# Antibody Fv designs against a RelE/ParE family toxin

The target is a type II toxin-antitoxin system RelE/ParE family toxin from Chitinophagaceae, possibly a single domain of it.

Target (residues unprefixed): MPKYFITKKAVEDLTAIWEYTFETWSERQADKYYAMLAATFEQILEHPEMGKKYPEVDAGLMGLRVGKHIVFYRMMPANDIEVIRILHQSMDLKSRMEE

Starting Fv (heavy chain H:, light chain L:, each numbered sequentially): VH: QVQLVQSGAEVKKPGASVKVSCETSGYTFTSFAISWVRQAPGHGLEWMGWINPSSGKTNYAQKLQGRVTMTTDTSTSTAYMELRSLRSDDTAVYYCARHRLFGYKGYYWGQGTLVTVSS VL: DIQMTQSPSSVSASVGDRVTITCRASQGDYIIVAWFQHKPGKAPKLLIYADDKLQSGVPSRFSGSGSGTDFTLTISSLQPEDFATYYCQQFHSGTSTFGQGTRLEIK

All structures and outcomes are computed predictions, and none is confirmed by experiment.

## Design 1

H:Phe32 to Arg with L:Asp51 to Asn: predicted binding deteriorates sharply versus the parent, the best design so far. In the parent, H:Phe32 in CDR-H1 rests against Asp31, and L:Asp51 in CDR-L2 forms a salt bridge with Lys8, which neutral Asn cannot do. The variant has no reliable pose, so the cause stays uncertain.

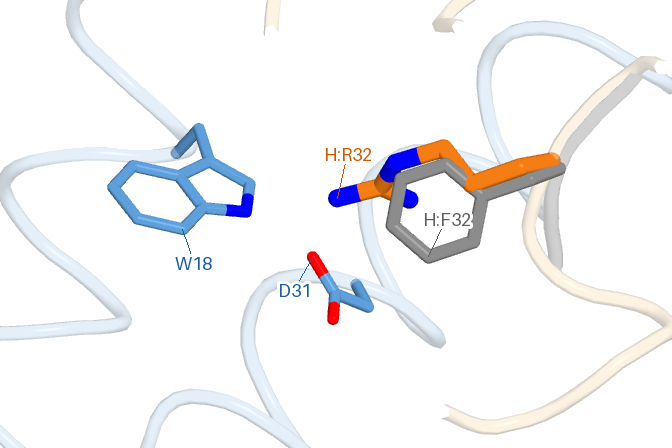
H:Phe32 to Arg near Trp18 and Asp31, overlaid on the parent's pose, with the old side chain gray, the new one orange and target residues blue. Each close-up shows one of several predicted models, with close polar atoms joined by dashes; the text follows the consensus of the predictions, so the two can differ.

## Design 2

Introduced into CDR-L3, L:Ser93 to Glu is a setback for predicted binding. Ser lies against Phe5 on a target strand, and Glu keeps that contact while also reaching Lys3. No salt bridge forms, so the charge may be partly buried without compensation.

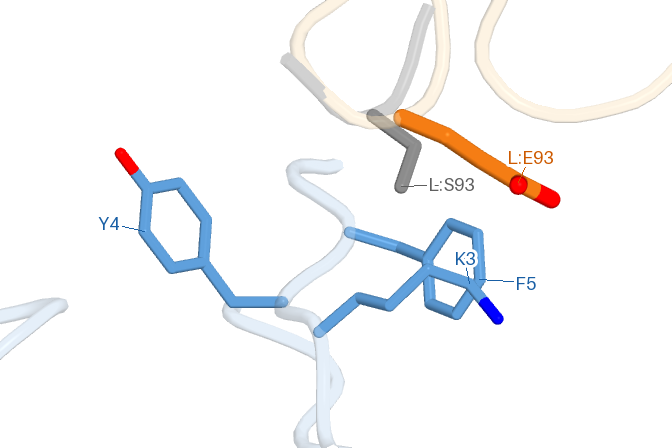
L:Ser93 to Glu beside Lys3, Tyr4 and Phe5.

## Design 3

The H:Arg100 to His variant is predicted to bind more tightly than the parent and is carried forward. Both CDR-H3 side chains pack against Trp18 and Tyr34, but His adds a hydrogen bond to Asp31. Its compact ring may suit this aromatic site with a polar edge. Elsewhere, H:Lys105 meets Trp18, and Lys8 trades a hydrogen bond with the L:Ile31 backbone for a salt bridge with L:Asp52.

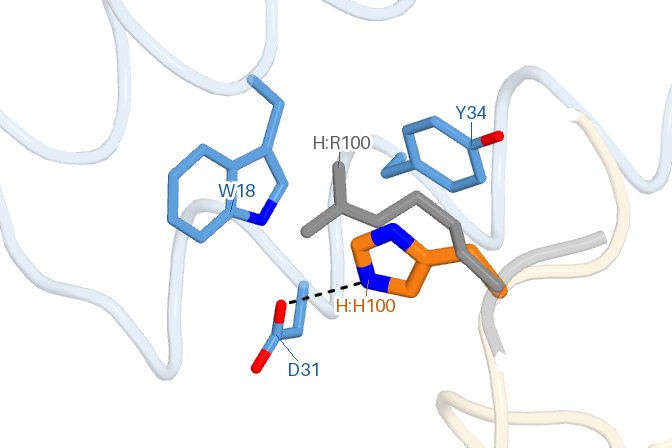
H:Arg100 to His among Trp18, Asp31 and Tyr34.

## Design 4

For H:Lys57 to Arg in CDR-H2, the prediction is essentially no change in binding, and the parent stays. Arg still lies against Glu42 but lacks the salt bridge that Lys makes. A new hydrogen bond from H:Asn52 to Glu42 may offset the loss.

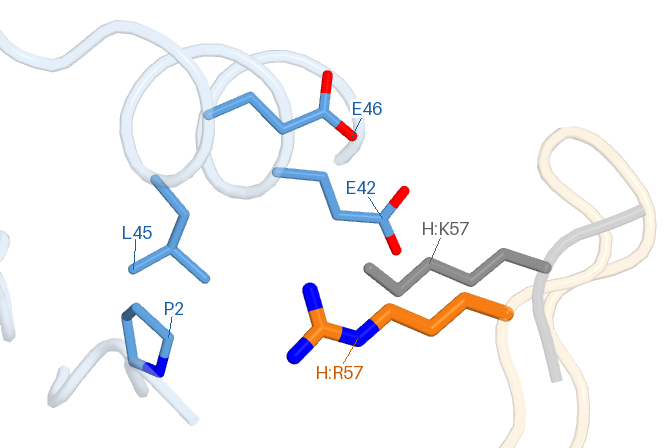
H:Lys57 to Arg near Glu42, Leu45 and Glu46.

## Design 5

In predicted binding, H:Lys105 to Arg with L:Ser93 to Lys is a large step backward. H:Arg105 in CDR-H3 keeps the Trp18 contact and adds a salt bridge to Glu19. L:Lys93 contacts Lys3 and Phe5 but loses the hydrogen bond that Ser makes to the Tyr4 backbone in this parent. That loss and repulsion from Lys3 are plausible causes, though neither mutation is tested alone.

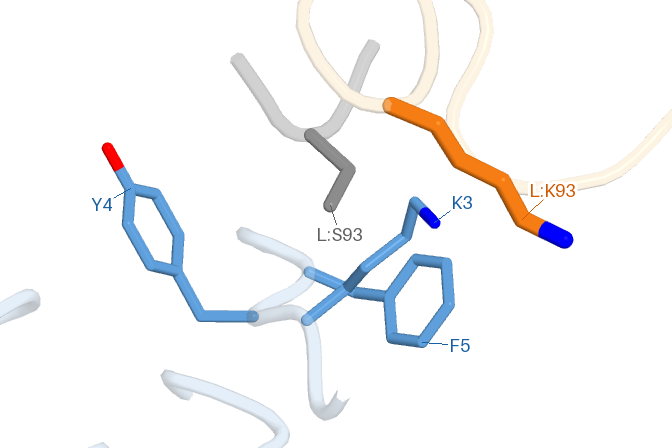
L:Ser93 to Lys beside Lys3, Tyr4 and Phe5.

## Design 6

L:Tyr30 to Glu with L:His92 to Asn: modelled binding falls far below the parent's. L:Tyr30 in CDR-L1 covers Phe5, Thr7 and Glu82 and hydrogen-bonds to Glu82, whereas Glu only bonds to the Lys8 backbone. In CDR-L3, Asn loses the contact that His makes with Phe5. The pose shifts, suggesting that these rings together anchor the light chain on the target's strands.

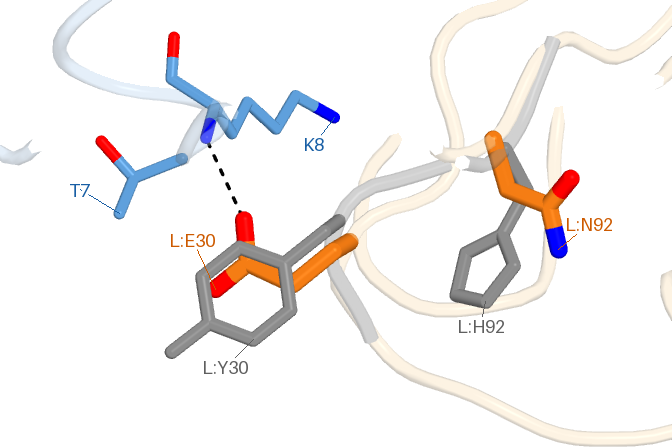
L:Tyr30 to Glu and L:His92 to Asn near Thr7 and Lys8, with the parent overlaid on the new pose.

## Design 7

L:Ile32 to Ala in CDR-L1 is a major setback for predicted binding. Ile packs against Val11 on a target helix, while Ala makes no stable contact, probably leaving a gap at a hydrophobic spot. The salt bridge between L:Asp52 and Lys8 also disappears, but it does so in design 4 too, with no net cost.

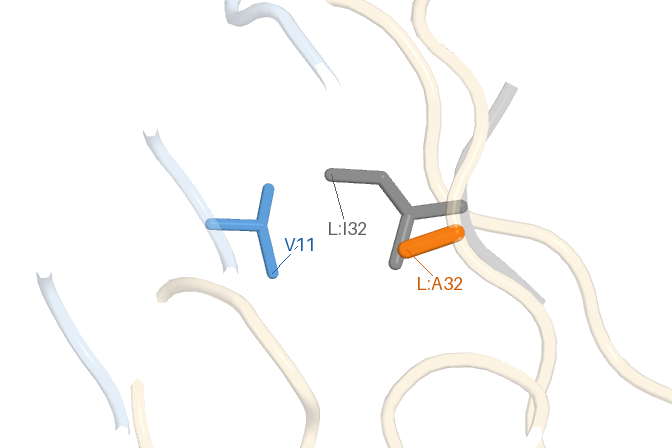
L:Ile32 to Ala opposite Val11.

## Design 8

The variant with H:Ser31 to Tyr and H:Lys105 to Arg is expected to bind more tightly and becomes the parent. In CDR-H1, Ser touches only Asp31, while the larger Tyr extends along the helix to Lys32 and Ala35. H:Arg105 rests on Trp18 as Lys does, and its flat, charged end is well suited to an aromatic face. Either mutation, or both, may supply the gain.

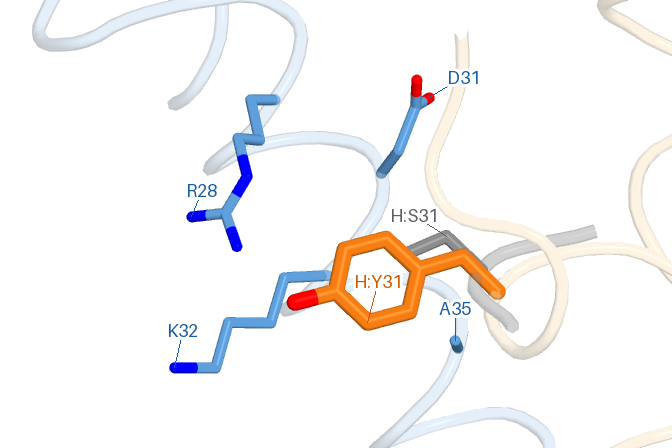
H:Ser31 to Tyr near Arg28, Asp31, Lys32 and Ala35.

## Design 9

For H:Lys57 to His with H:His100 to Arg, the prediction is reduced binding. H:His57 stays against Glu42 without the salt bridge. H:Arg100 keeps the Trp18 and Tyr34 contacts and replaces the hydrogen bond to Asp31 with a salt bridge. The decline agrees with the preference for His in design 3, but position 57 may contribute.

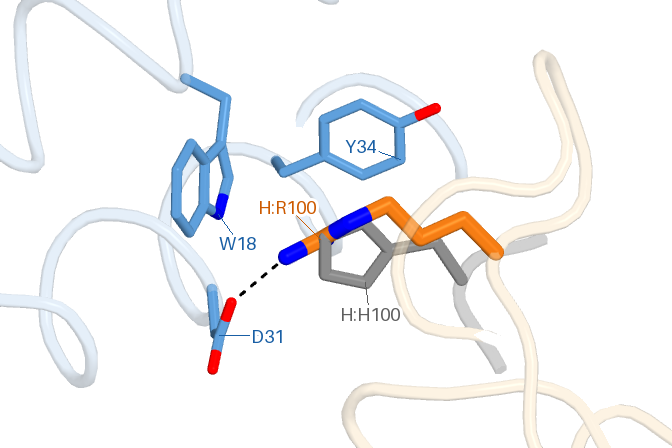
H:His100 to Arg among Trp18, Asp31 and Tyr34.

## Design 10

In computed binding, H:Arg105 to Met with L:Tyr30 to Trp is a step backward. Met keeps Trp18 and adds Thr15, but removes the positive charge beside the ring. Trp preserves the Glu82 hydrogen bond and trades Thr7 for Met76, while L:Ser93 loses touch with Lys3. Most contacts survive, so they give no clear explanation.

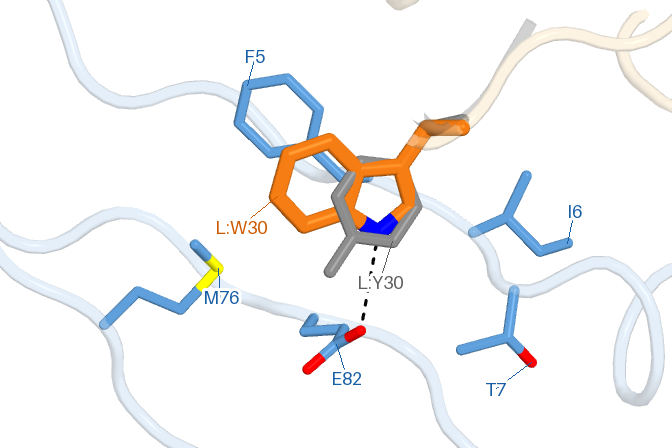
L:Tyr30 to Trp near Phe5, Ile6, Thr7, Met76 and Glu82.

## Design 11

H:Tyr104 to Lys with H:Arg105 to Leu: predicted binding deteriorates versus the parent. Lys reaches Glu19 from a CDR-H3 position that has no stable contact in the parent, and Leu still meets Trp18. However, the pose shifts: H:His100 loses Trp18 and its hydrogen bond to Asp31, and H:Phe102 leaves Tyr4. These losses probably outweigh the new contacts.

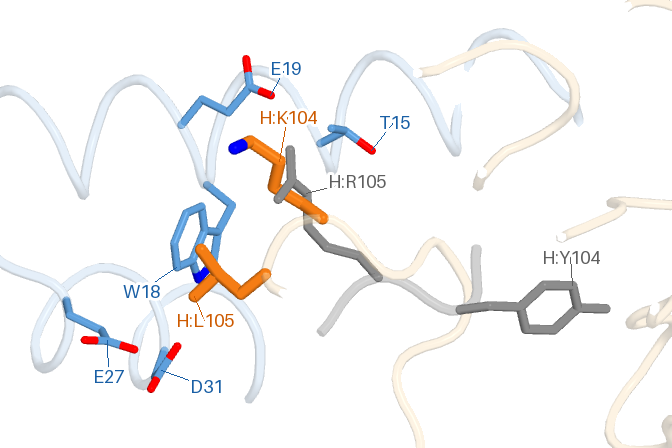
H:Tyr104 to Lys and H:Arg105 to Leu near Trp18, Glu19 and Asp31, with the parent overlaid on the new pose.

## Design 12

H:Thr28 to Met in CDR-H1 is a neutral change for predicted binding and is not kept. Thr only grazes Arg28, and Met finds no lasting partner. The position appears too peripheral for a longer hydrophobic side chain to help.

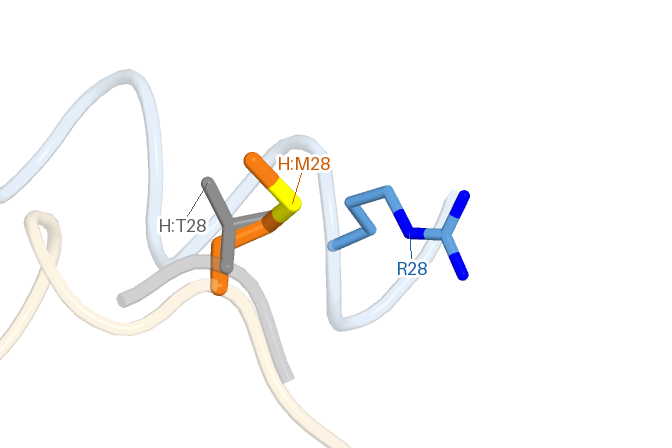
H:Thr28 to Met near Arg28.

## Design 13

The L:Ile32 to Val variant is predicted to bind about as tightly as the parent, which stays. Val still packs against Val11, though L:Ser93 loses its Lys3 contact. Set beside Ala in design 7, this suggests that a branched hydrophobic side chain suffices even when one carbon shorter.

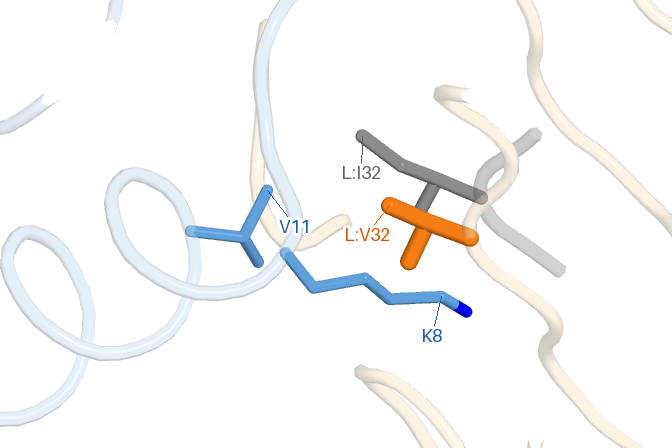
L:Ile32 to Val near Lys8 and Val11.

## Design 14

For H:Tyr31 to Asn with L:Ile32 to Val, the prediction is little change in binding, so the parent is retained. Val again holds Val11. Asn keeps Ala35 but gives up Asp31 and Lys32. Since Val alone is neutral, the wider reach of Tyr seems dispensable.

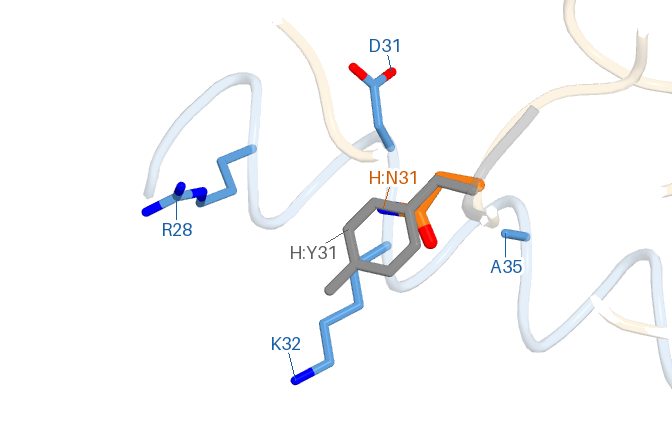
H:Tyr31 to Asn near Arg28, Asp31, Lys32 and Ala35.

## Design 15

In modelled binding, H:Phe32 to Leu with H:Arg105 to Leu is a step backward. H:Leu32 keeps Asp31 and adds Tyr34, but H:Leu105 loses Trp18. H:His100 loses its Asp31 hydrogen bond and Tyr34 contact. New salt bridges from H:Arg98 to Glu27 and Asp31 apparently do not make up for the disturbed CDR-H3.

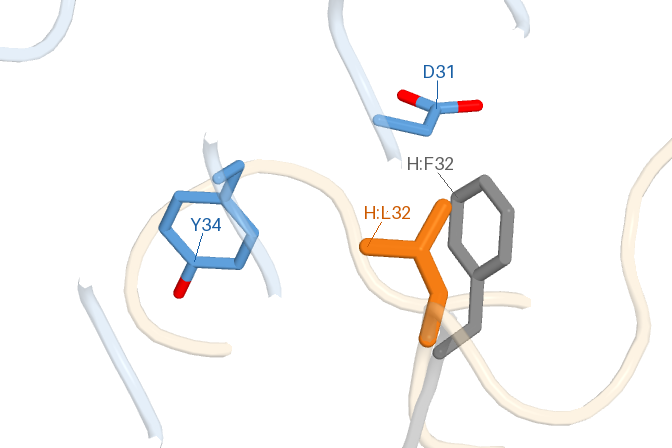
H:Phe32 to Leu beside Asp31 and Tyr34.

## Design 16

L:Tyr30 to Phe with L:Ser93 to Leu: predicted binding weakens versus the parent. Phe lacks the hydroxyl that bonds to Glu82 and touches only Thr7, losing Phe5 and Ile6 as well. Leu keeps Phe5 but not Lys3, and L:His92 comes off Phe5. The hydroxyl may hold the ring in place, although the bulkier Leu could also disturb this patch.

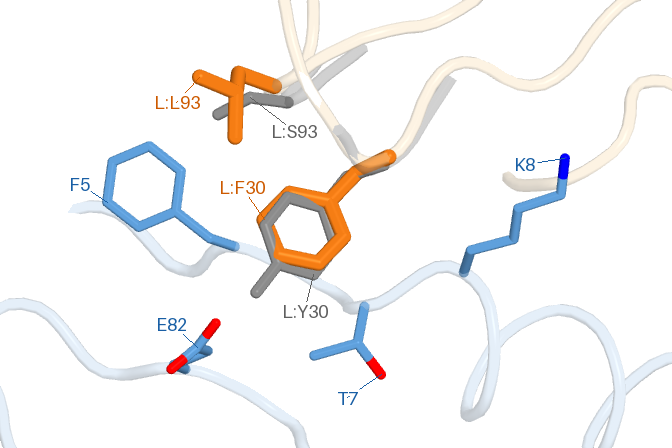
L:Tyr30 to Phe and L:Ser93 to Leu near Phe5, Thr7, Lys8 and Glu82, with the parent overlaid on the new pose.

## Design 17

H:Lys57 to Arg with H:Gly103 to Thr is an improvement for predicted binding, and both are kept. Gly in CDR-H3 has no stable contact, whereas Thr hydrogen-bonds to Tyr34. Arg again gives up the Glu42 salt bridge, while H:Asn52 and H:Ser55 gain hydrogen bonds to Glu42, and H:Thr28 gains one to Arg28. Arg alone is neutral on an earlier parent in design 4, which points to Thr or the combination.

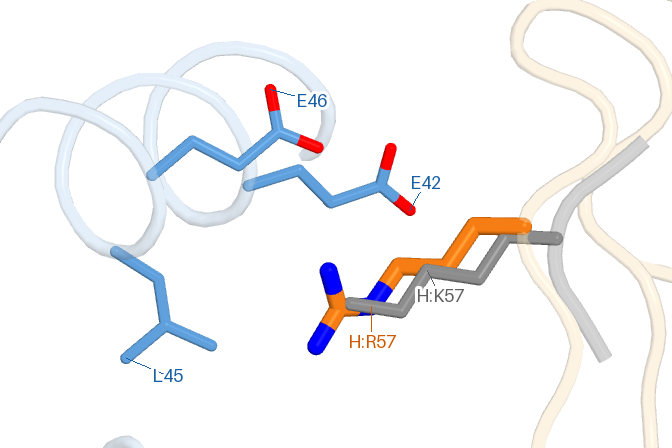
H:Lys57 to Arg near Glu42, Leu45 and Glu46.

## Overall best

Design 17 is the best, with a confidently modelled interface and far stronger predicted binding than the start. It carries H:Ser31 to Tyr, H:Lys57 to Arg, H:Arg100 to His, H:Gly103 to Thr and H:Lys105 to Arg, with the light chain unchanged.

Final Fv: VH: QVQLVQSGAEVKKPGASVKVSCETSGYTFTYFAISWVRQAPGHGLEWMGWINPSSGRTNYAQKLQGRVTMTTDTSTSTAYMELRSLRSDDTAVYYCARHHLFTYRGYYWGQGTLVTVSS VL: DIQMTQSPSSVSASVGDRVTITCRASQGDYIIVAWFQHKPGKAPKLLIYADDKLQSGVPSRFSGSGSGTDFTLTISSLQPEDFATYYCQQFHSGTSTFGQGTRLEIK

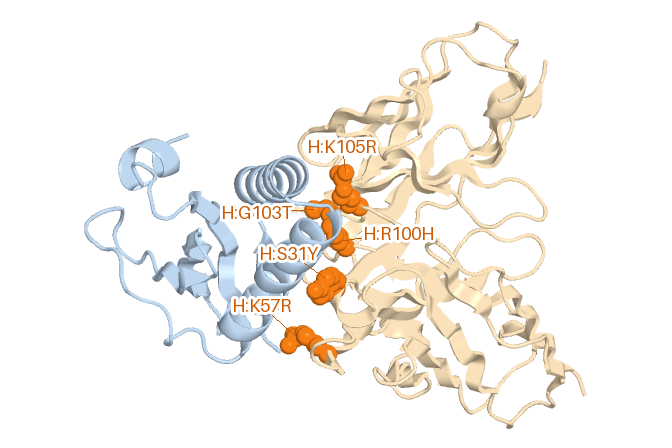
The final complex, with the target pale blue, the binder pale orange and side chains that differ from the start as orange spheres.

## What the target wants

On the target's helices, the predictions favor H:His100 against Trp18 and Tyr34 with a hydrogen bond to Asp31, a small polar H:Thr103 at Tyr34, and Arg or Lys at H:105 against Trp18. H:Phe102, never varied, sits among Tyr4, Ile6, Ala38 and Phe41. Glu42 takes polar partners from CDR-H2, while H:28 and H:31 tolerate some change.

From the light chain, the predictions favor Ile or Val at L:32 against Val11, L:Tyr30 spanning Phe5 to Thr7 and bonded to Glu82, and a small Ser at L:93. L:His92 on Phe5, L:Asp51 at Lys8 and H:Phe32 at Asp31 are worth keeping, though each is changed only alongside another mutation.

The predictions disfavor Ala at L:32, long charged side chains at L:93 and, on evidence from paired mutations only, replacing L:Tyr30 or putting Met or Leu at H:105. A new salt bridge is no guarantee of a gain, particularly when existing packing or hydrogen bonds are lost with it.